The starting design was a nanobody modelled against the tail completion protein gp17 from Pseudomonadota. Its CDR3 lay across the target's strands, while CDR1, CDR2 and part of the framework met the neighboring surface.

Target: METALRALLASSPAVSALISDTRLQINWGVHPQGVALPALVLNVISDRDNSLHMQGTGGLWQGRVQIDCYGAVYADALALADAAIALLHGHRAAPFALILMDARRDHHDTGAADRPYRIGLDFIINYRRA

Starting nanobody: DVQLQESGGGSVQAGGSLTLSCTASGLDFRYTHMGWYRQAPGKERELIATITSRRTKYYKDSVQGRFIITRDNTGDNTKSTVTLQMNRLKPEDTAVYYCNTYDTRLVEETWGQGTRVTVSS

The two are predicted to dock like this:
């Protein structure tokens, strides 16, 4: 899940137009110190196997991922959030069976360097694990 | 069993309005996302609007500002009605419209049979 989701975001023309270096500015866990904005930070909230219970064949998993869209100005955080939603919401291509946005939270911060603007997105990620 | 019943399709002139309704039962709607897709002749089915169990809304850019999605859960969240109010309709909105539910716990998607919308010039 993690590698494929990051690759999907990093390969998006809309995301790449907004981020100067997708290798450095799209990260799992934390935004590295000294790395430029705007940026994406991804965190796994949960990840479970839903395939084994009743239908017999395995490999269908459901992850829940929070994607934080950071910007030095609100407009940059918003543009990233809009690009991520347009890319991910309703996405149906292997390994992803279906990605849906579940929630959006606009964090009202000052926009200082240690407190950038943030828009949090919650995604439900249904995917096949081989 | 999950049941989906769609209504409200039909023909209208450009600039007109239609309201689609989908009544769903057989799920726990506290954990069910609902939405509308459409498929125009010769095109792939496309997601146009969704509303989560927590009432977070999404609209495709081509319908933003013209379409309004709402939902109403009843029967202690055992039934739900999702509504799509379609305003300022254009000929490009002509399609079969499908109600969709996604149960986030069971990882199960259910589709309605579709309702036809025709917008004439």
């Amino acid at each position: 899940m993690e590698t494929a989701l990051r690759a999907l975001l990093a390969s998006s023309p809309a995301v790449s137009a907004l981020i100067s270096d997708t290798r450095l500015q799209i990260n799992w866990g934390v935004h590295p110190q000294g790395v430029a904005l705007p940026a994406l930070v991804l965190n796994v909230i949960s990840d479970r196997d839903n395939s084994l219970h009743m239908q017999g064949t395995g490999g269908l998993w459901q992850g829940r991922v929070q994607i934080d869209c950071y910007g030095a100005v609100y407009a940059d955080a918003l543009a990233l959030a809009d690009a991520a939603i347009a890319l991910l919401h309703g996405h149906r291509a292997a390994p992803f069976a279906l990605i849906l946005m579940d929630a959006r939270r606009d964090h009202h911060d000052t926009g200082a360097a240690d407190r950038p603007y943030r828009i949090g997105l919650d995604f439900i990620i249904n995917y096949r694990r081989a | 069993d999950v049941q989906l019943q769609e209504s409200g399709g039909g023909s209208v002139q450009a600039g007109g309005s239609l309201t689609l309704s989908c009544t769903a039962s057989g799920l726990d709607f506290r954990y069910t996302h609902m939405g509308w897709y459409r498929q125009a002749p010769g095109k792939e089915r496309e997601l146009i609007a969704t509303i989560t169990s927590r009432r977070t809304k999404y609209y495709k850019d081509s319908v933003q500002g013209r379409f309004i999605i709402t939902r109403d859960n009843t029967g202690d969240n055992t039934k739900s009605t999702v509504t799509l109010q379609m305003n300022r309709l254009k000929p490009e909105d002509t399609a079969v419209y499908y109600c969709n539910t996604y149960d986030t716990r069971l990882v199960e998607e259910t589709w309605g049979q579709g309702t036809r919308v025709t917008v004439s010039s």

All structures and effects on binding were computed by a predictive model, not measured. Numbering is sequential along each chain rather than by antibody convention.

In CDR3, Tyr102 rested on the target's Leu98, Leu100 and Asn126 and hydrogen-bonded to its Gln62 and Asn126, while Glu109 formed a salt bridge with target Arg92. His33 in CDR1 hydrogen-bonded to target Asp102. Each candidate carried one or two swaps and was compared with the parent, the best design up to that point.

The first candidate, Tyr102Phe + Glu109Gln, ranked far worse. It removed both the hydrogen-bonding hydroxyl of Tyr102 and the charge that paired with target Arg92. No reliable pose emerged, and either loss could have been responsible.

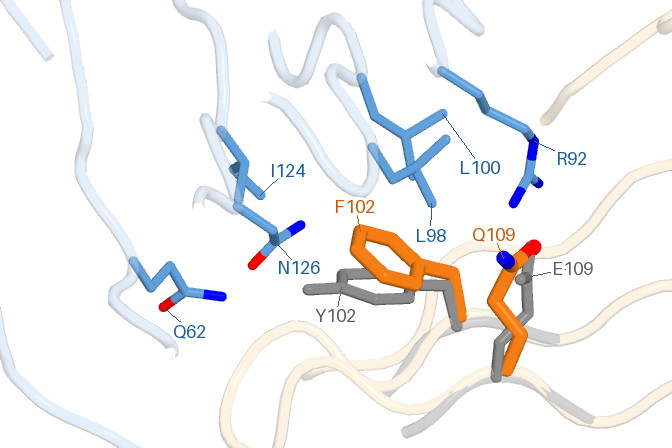
Tyr102Phe + Glu109Gln laid onto the parent's pose near target Gln62, Arg92 and Asn126, with old side chains gray, new ones orange and target residues blue. Throughout, dashed lines are the polar contacts of just the one model drawn; a bond that most other predictions lack is treated as absent in the text.

His33Phe was predicted to improve binding. The histidine's hydrogen bond to target Asp102 gave way to a phenyl ring lying against Leu100, Met101, Asp102 and Ile124. Covering this largely nonpolar stretch of strand was apparently worth more than the polar bond. This candidate became the parent.

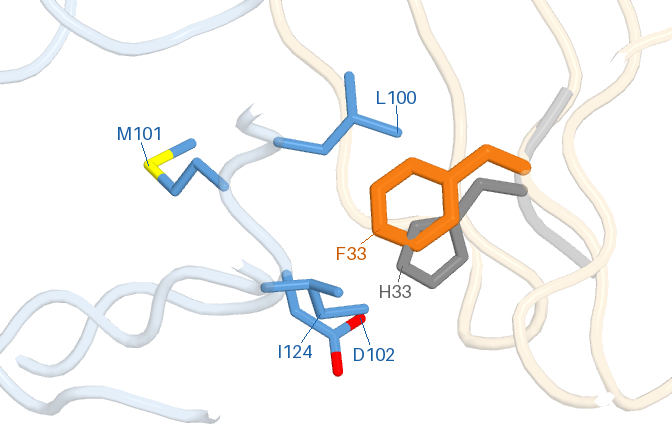
His33Phe with target Leu100, Met101, Asp102 and Ile124.

Phe33Trp + Tyr102Asn came out far behind in the prediction. The two binder rings flanking target Leu100 changed together, one growing bulkier and the other becoming a short amide. Without a dependable pose, crowding could not be told apart from lost packing.

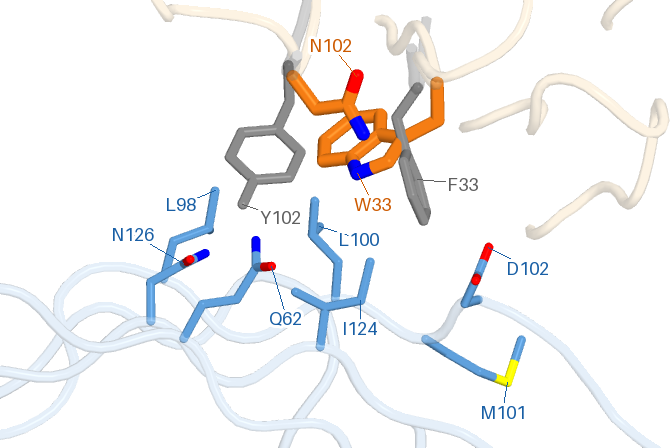
Phe33Trp + Tyr102Asn laid onto the parent's pose, around target Leu98, Leu100 and Ile124.

Tyr102Val ranked far lower, and the model could not place it with confidence. Valine is hydrophobic but short, so it probably could not cover target Leu98 and Leu100 as the ring had, and it offered no hydrogen bonds to Gln62 or Asn126.

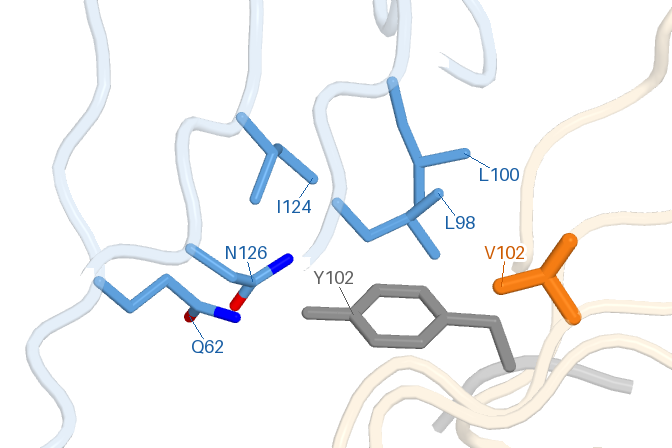
Tyr102Val beside target Gln62, Leu98, Leu100 and Asn126.

Thr52Glu + Tyr102Trp underperformed severely in silico, with no settled pose. Thr52 in CDR2 had touched target Asp102, so glutamate may have brought like charges together. Tryptophan kept an aromatic ring in CDR3 but may have been too large for the site.

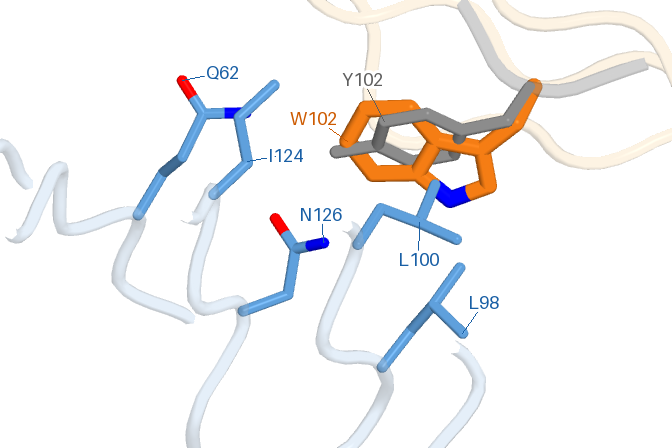
Tyr102Trp laid onto the parent's pose near target Gln62, Leu98 and Leu100.

Phe33Tyr + Glu109Asp also ranked far worse. One swap added a hydroxyl to the ring on target Leu100 and Ile124. The other kept the negative charge but shortened its reach toward target Arg92. The pose was too uncertain to show which mattered.

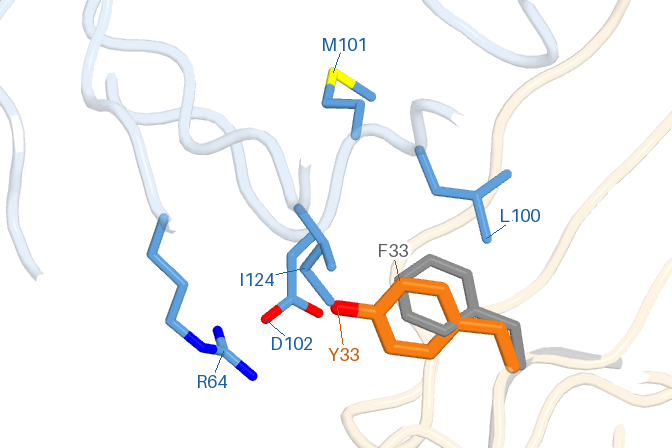
Phe33Tyr laid onto the parent's pose near target Leu100, Met101, Asp102 and Ile124.

For Phe33Leu + Tyr102Phe, the prediction was greatly impaired binding. Leucine replaced the flat face against the target's strands with a smaller, branched group, while binder position 102 lost its bonds to target Gln62 and Asn126. No trustworthy pose was available to separate the effects.

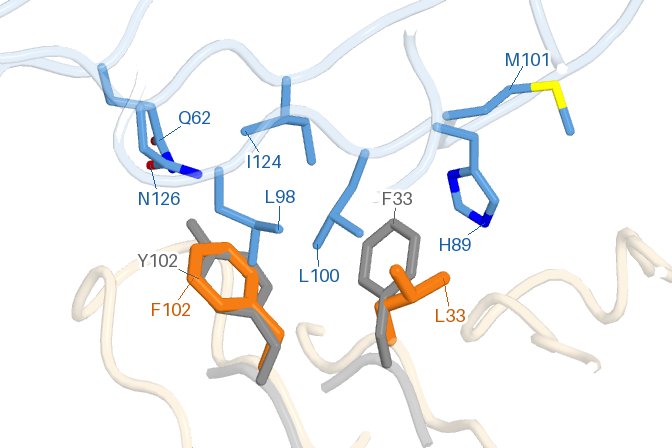
Phe33Leu + Tyr102Phe among target Gln62, Leu100, Met101 and Ile124.

Tyr58His + Tyr102Gln fell far behind the parent in the prediction and had no convincing pose. Tyr58 in CDR2 had leaned on target Ile85, in a helix, and His89, in a loop. Both replacements were more polar than tyrosine and plausibly covered the nonpolar surfaces less well.

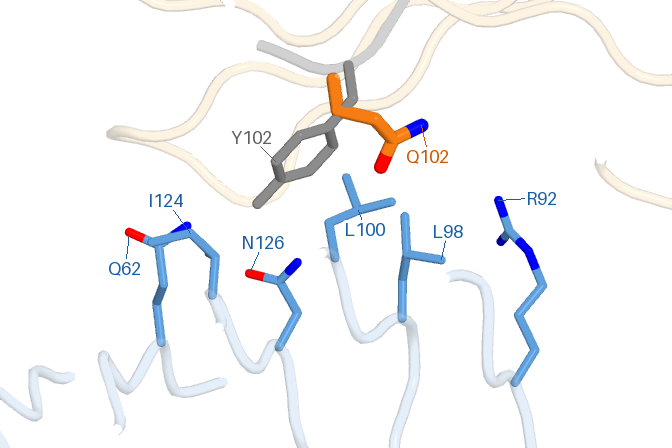
Tyr102Gln near target Gln62, Leu98, Leu100 and Asn126.

Phe33Tyr on its own ranked worse. The tyrosine stayed against target Leu100 and Met101 and gained hydrogen bonds to Asp102 and the Met101 backbone, but it no longer packed against Asp102 or Ile124. As with histidine, polar bonding seemed a poor substitute for the phenyl ring's fit. The drop was milder than with Phe33Tyr + Glu109Asp, suggesting that the shorter acid had added to that loss.

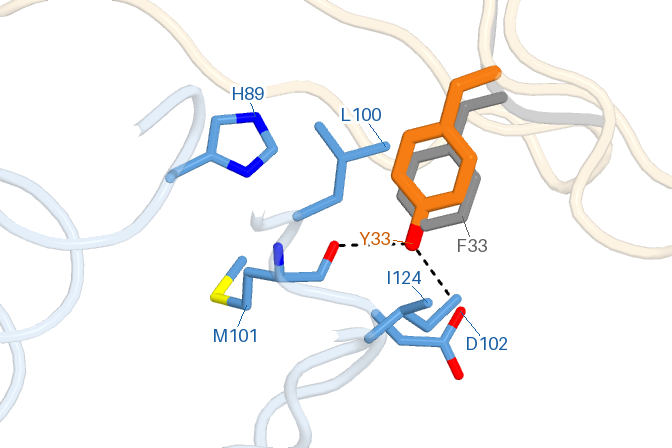
Phe33Tyr with target Leu100, Met101, Asp102 and Ile124.

Tyr58Leu + Tyr102Asn ranked much lower. Leucine remained hydrophobic opposite target Ile85 and His89, but asparagine offered little to target Leu98 and Leu100. No reliable pose was found, and leucine's own effect remained unknown.

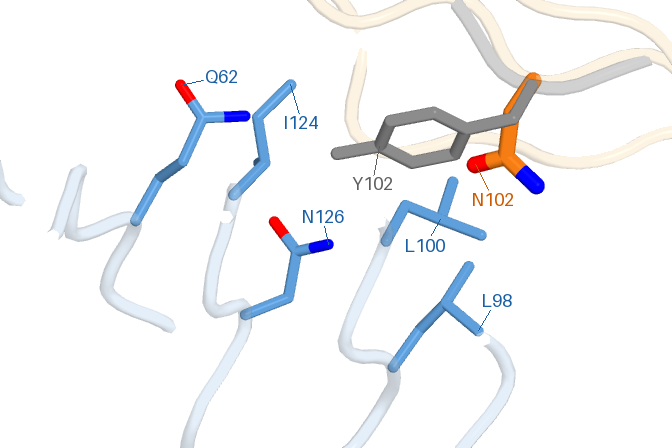
Tyr102Asn laid onto the parent's pose near target Leu98, Leu100 and Asn126.

Tyr58Thr + Tyr102Arg was predicted to impair binding severely. Threonine shortened the side chain facing target Ile85 and His89, and arginine brought a flexible, charged group to the target's leucine pair. Either could explain the absence of a clear pose.

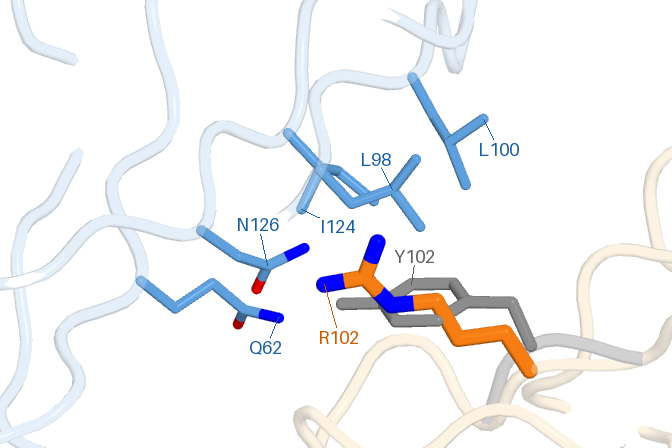
Tyr102Arg laid onto the parent's pose near target Gln62, Leu98 and Leu100.

Glu109Tyr underperformed by a wide margin in silico and could not be placed reliably. Tyrosine cannot keep the salt bridge to target Arg92. Together with the glutamine and aspartate candidates, this suggested that the position needed both the charge and the length of glutamate.

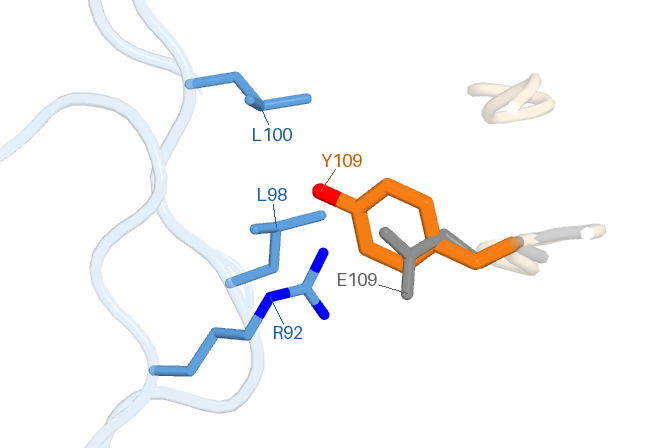
Glu109Tyr laid onto the parent's pose beside target Arg92, Leu98 and Leu100.

Thr52Ser + Arg54Lys came out ahead in the prediction. Serine kept threonine's contact with target Asp102 and added a hydrogen bond to its backbone. Arg54 had made no lasting contact, whereas lysine lay against Asp102 and formed a salt bridge. The binder's unchanged Thr56 also gained a bond to the Asp102 backbone and touched target Ala103. CDR2 seemed to fit this strand more closely, though neither swap could be credited alone. Both passed into the new parent.

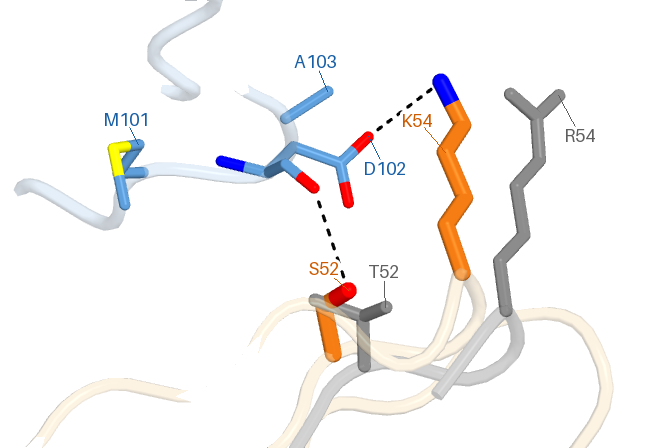
Thr52Ser + Arg54Lys with target Met101, Asp102 and Ala103.

Tyr102Phe + Glu108Lys outperformed that parent in silico and replaced it. Phenylalanine gave up the hydrogen bonds to target Gln62 and Asn126 but packed against Leu98, Leu100 and Asn126. Glu108 in CDR3 had only grazed target Gln55, and lysine found no steady partner. Nearby, binder Val107 gained contact with target Leu60, while Glu109 lost its contact with Leu98. These shifts did not clearly explain the gain. The hydroxyl was dispensable here, so the earlier Tyr102Phe losses may have reflected their partner swaps or different parents.

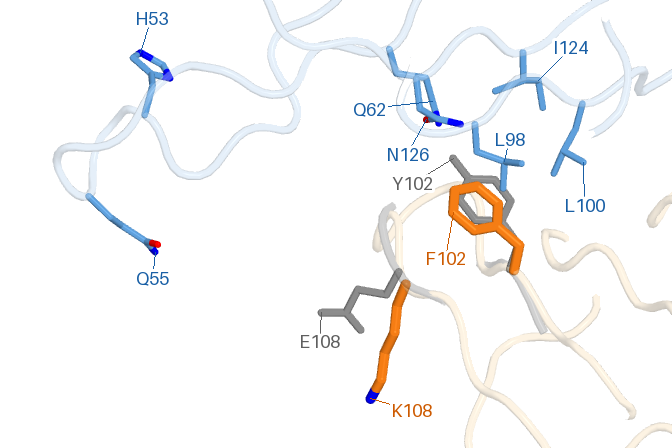
Tyr102Phe + Glu108Lys near target Gln55, Gln62, Leu98, Leu100 and Asn126.

Phe33Leu + Thr50Asp ranked far worse, without a credible pose. Leucine again removed the ring from target Leu100 and Ile124. Aspartate put a charge where Thr50 in CDR2 had both touched and hydrogen-bonded to target His89. Either change may have disrupted the fit.

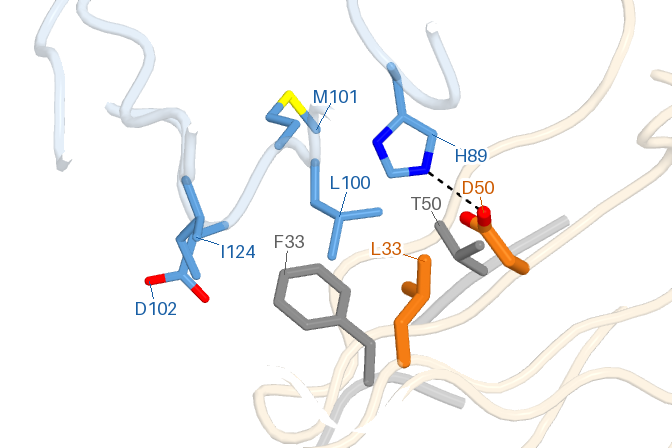
Phe33Leu + Thr50Asp near target His89, Leu100 and Ile124.

The best design therefore carried His33Phe + Thr52Ser + Arg54Lys + Tyr102Phe + Glu108Lys. It ranked far better than the start, with moderate confidence in its predicted interface.

Final nanobody: DVQLQESGGGSVQAGGSLTLSCTASGLDFRYTFMGWYRQAPGKERELIATISSKRTKYYKDSVQGRFIITRDNTGDNTKSTVTLQMNRLKPEDTAVYYCNTFDTRLVKETWGQGTRVTVSS

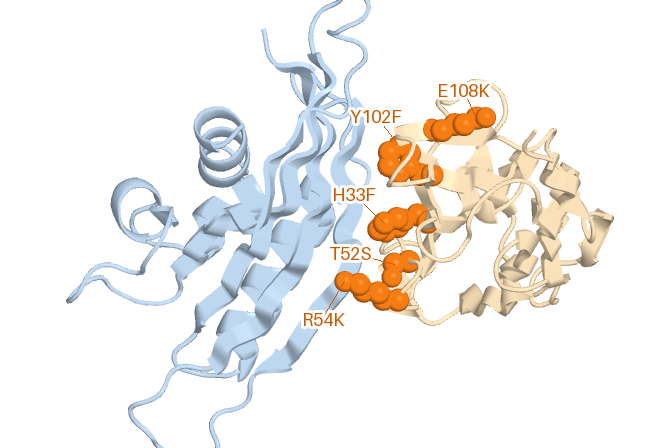
The final complex, with the target pale blue, the binder pale orange and side chains that differ from the start as orange spheres.

The predictions favored six-membered aromatic rings on the target's nonpolar strand surface: phenylalanine at binder position 33 against Leu100, Met101 and Ile124, and phenylalanine or tyrosine at 102 against Leu98 and Leu100. Around these, they favored Glu109 paired with target Arg92, and a small hydroxyl side chain at 52 together with lysine at 54 facing target Asp102, although that lysine also lay near the like-charged target Arg64. Binder Leu47, Thr50 and Tyr58 held target His89, and Tyr37 bonded to Arg92, but none was tested alone.

The changes to avoid were polar rings at binder position 33, loss of the ring at 102, and replacement of Glu109. Tryptophan at either ring position, leucine at 33, acids at 50 or 52 and swaps at 58 appeared only in poorly ranked pairs, so the case against them was weaker.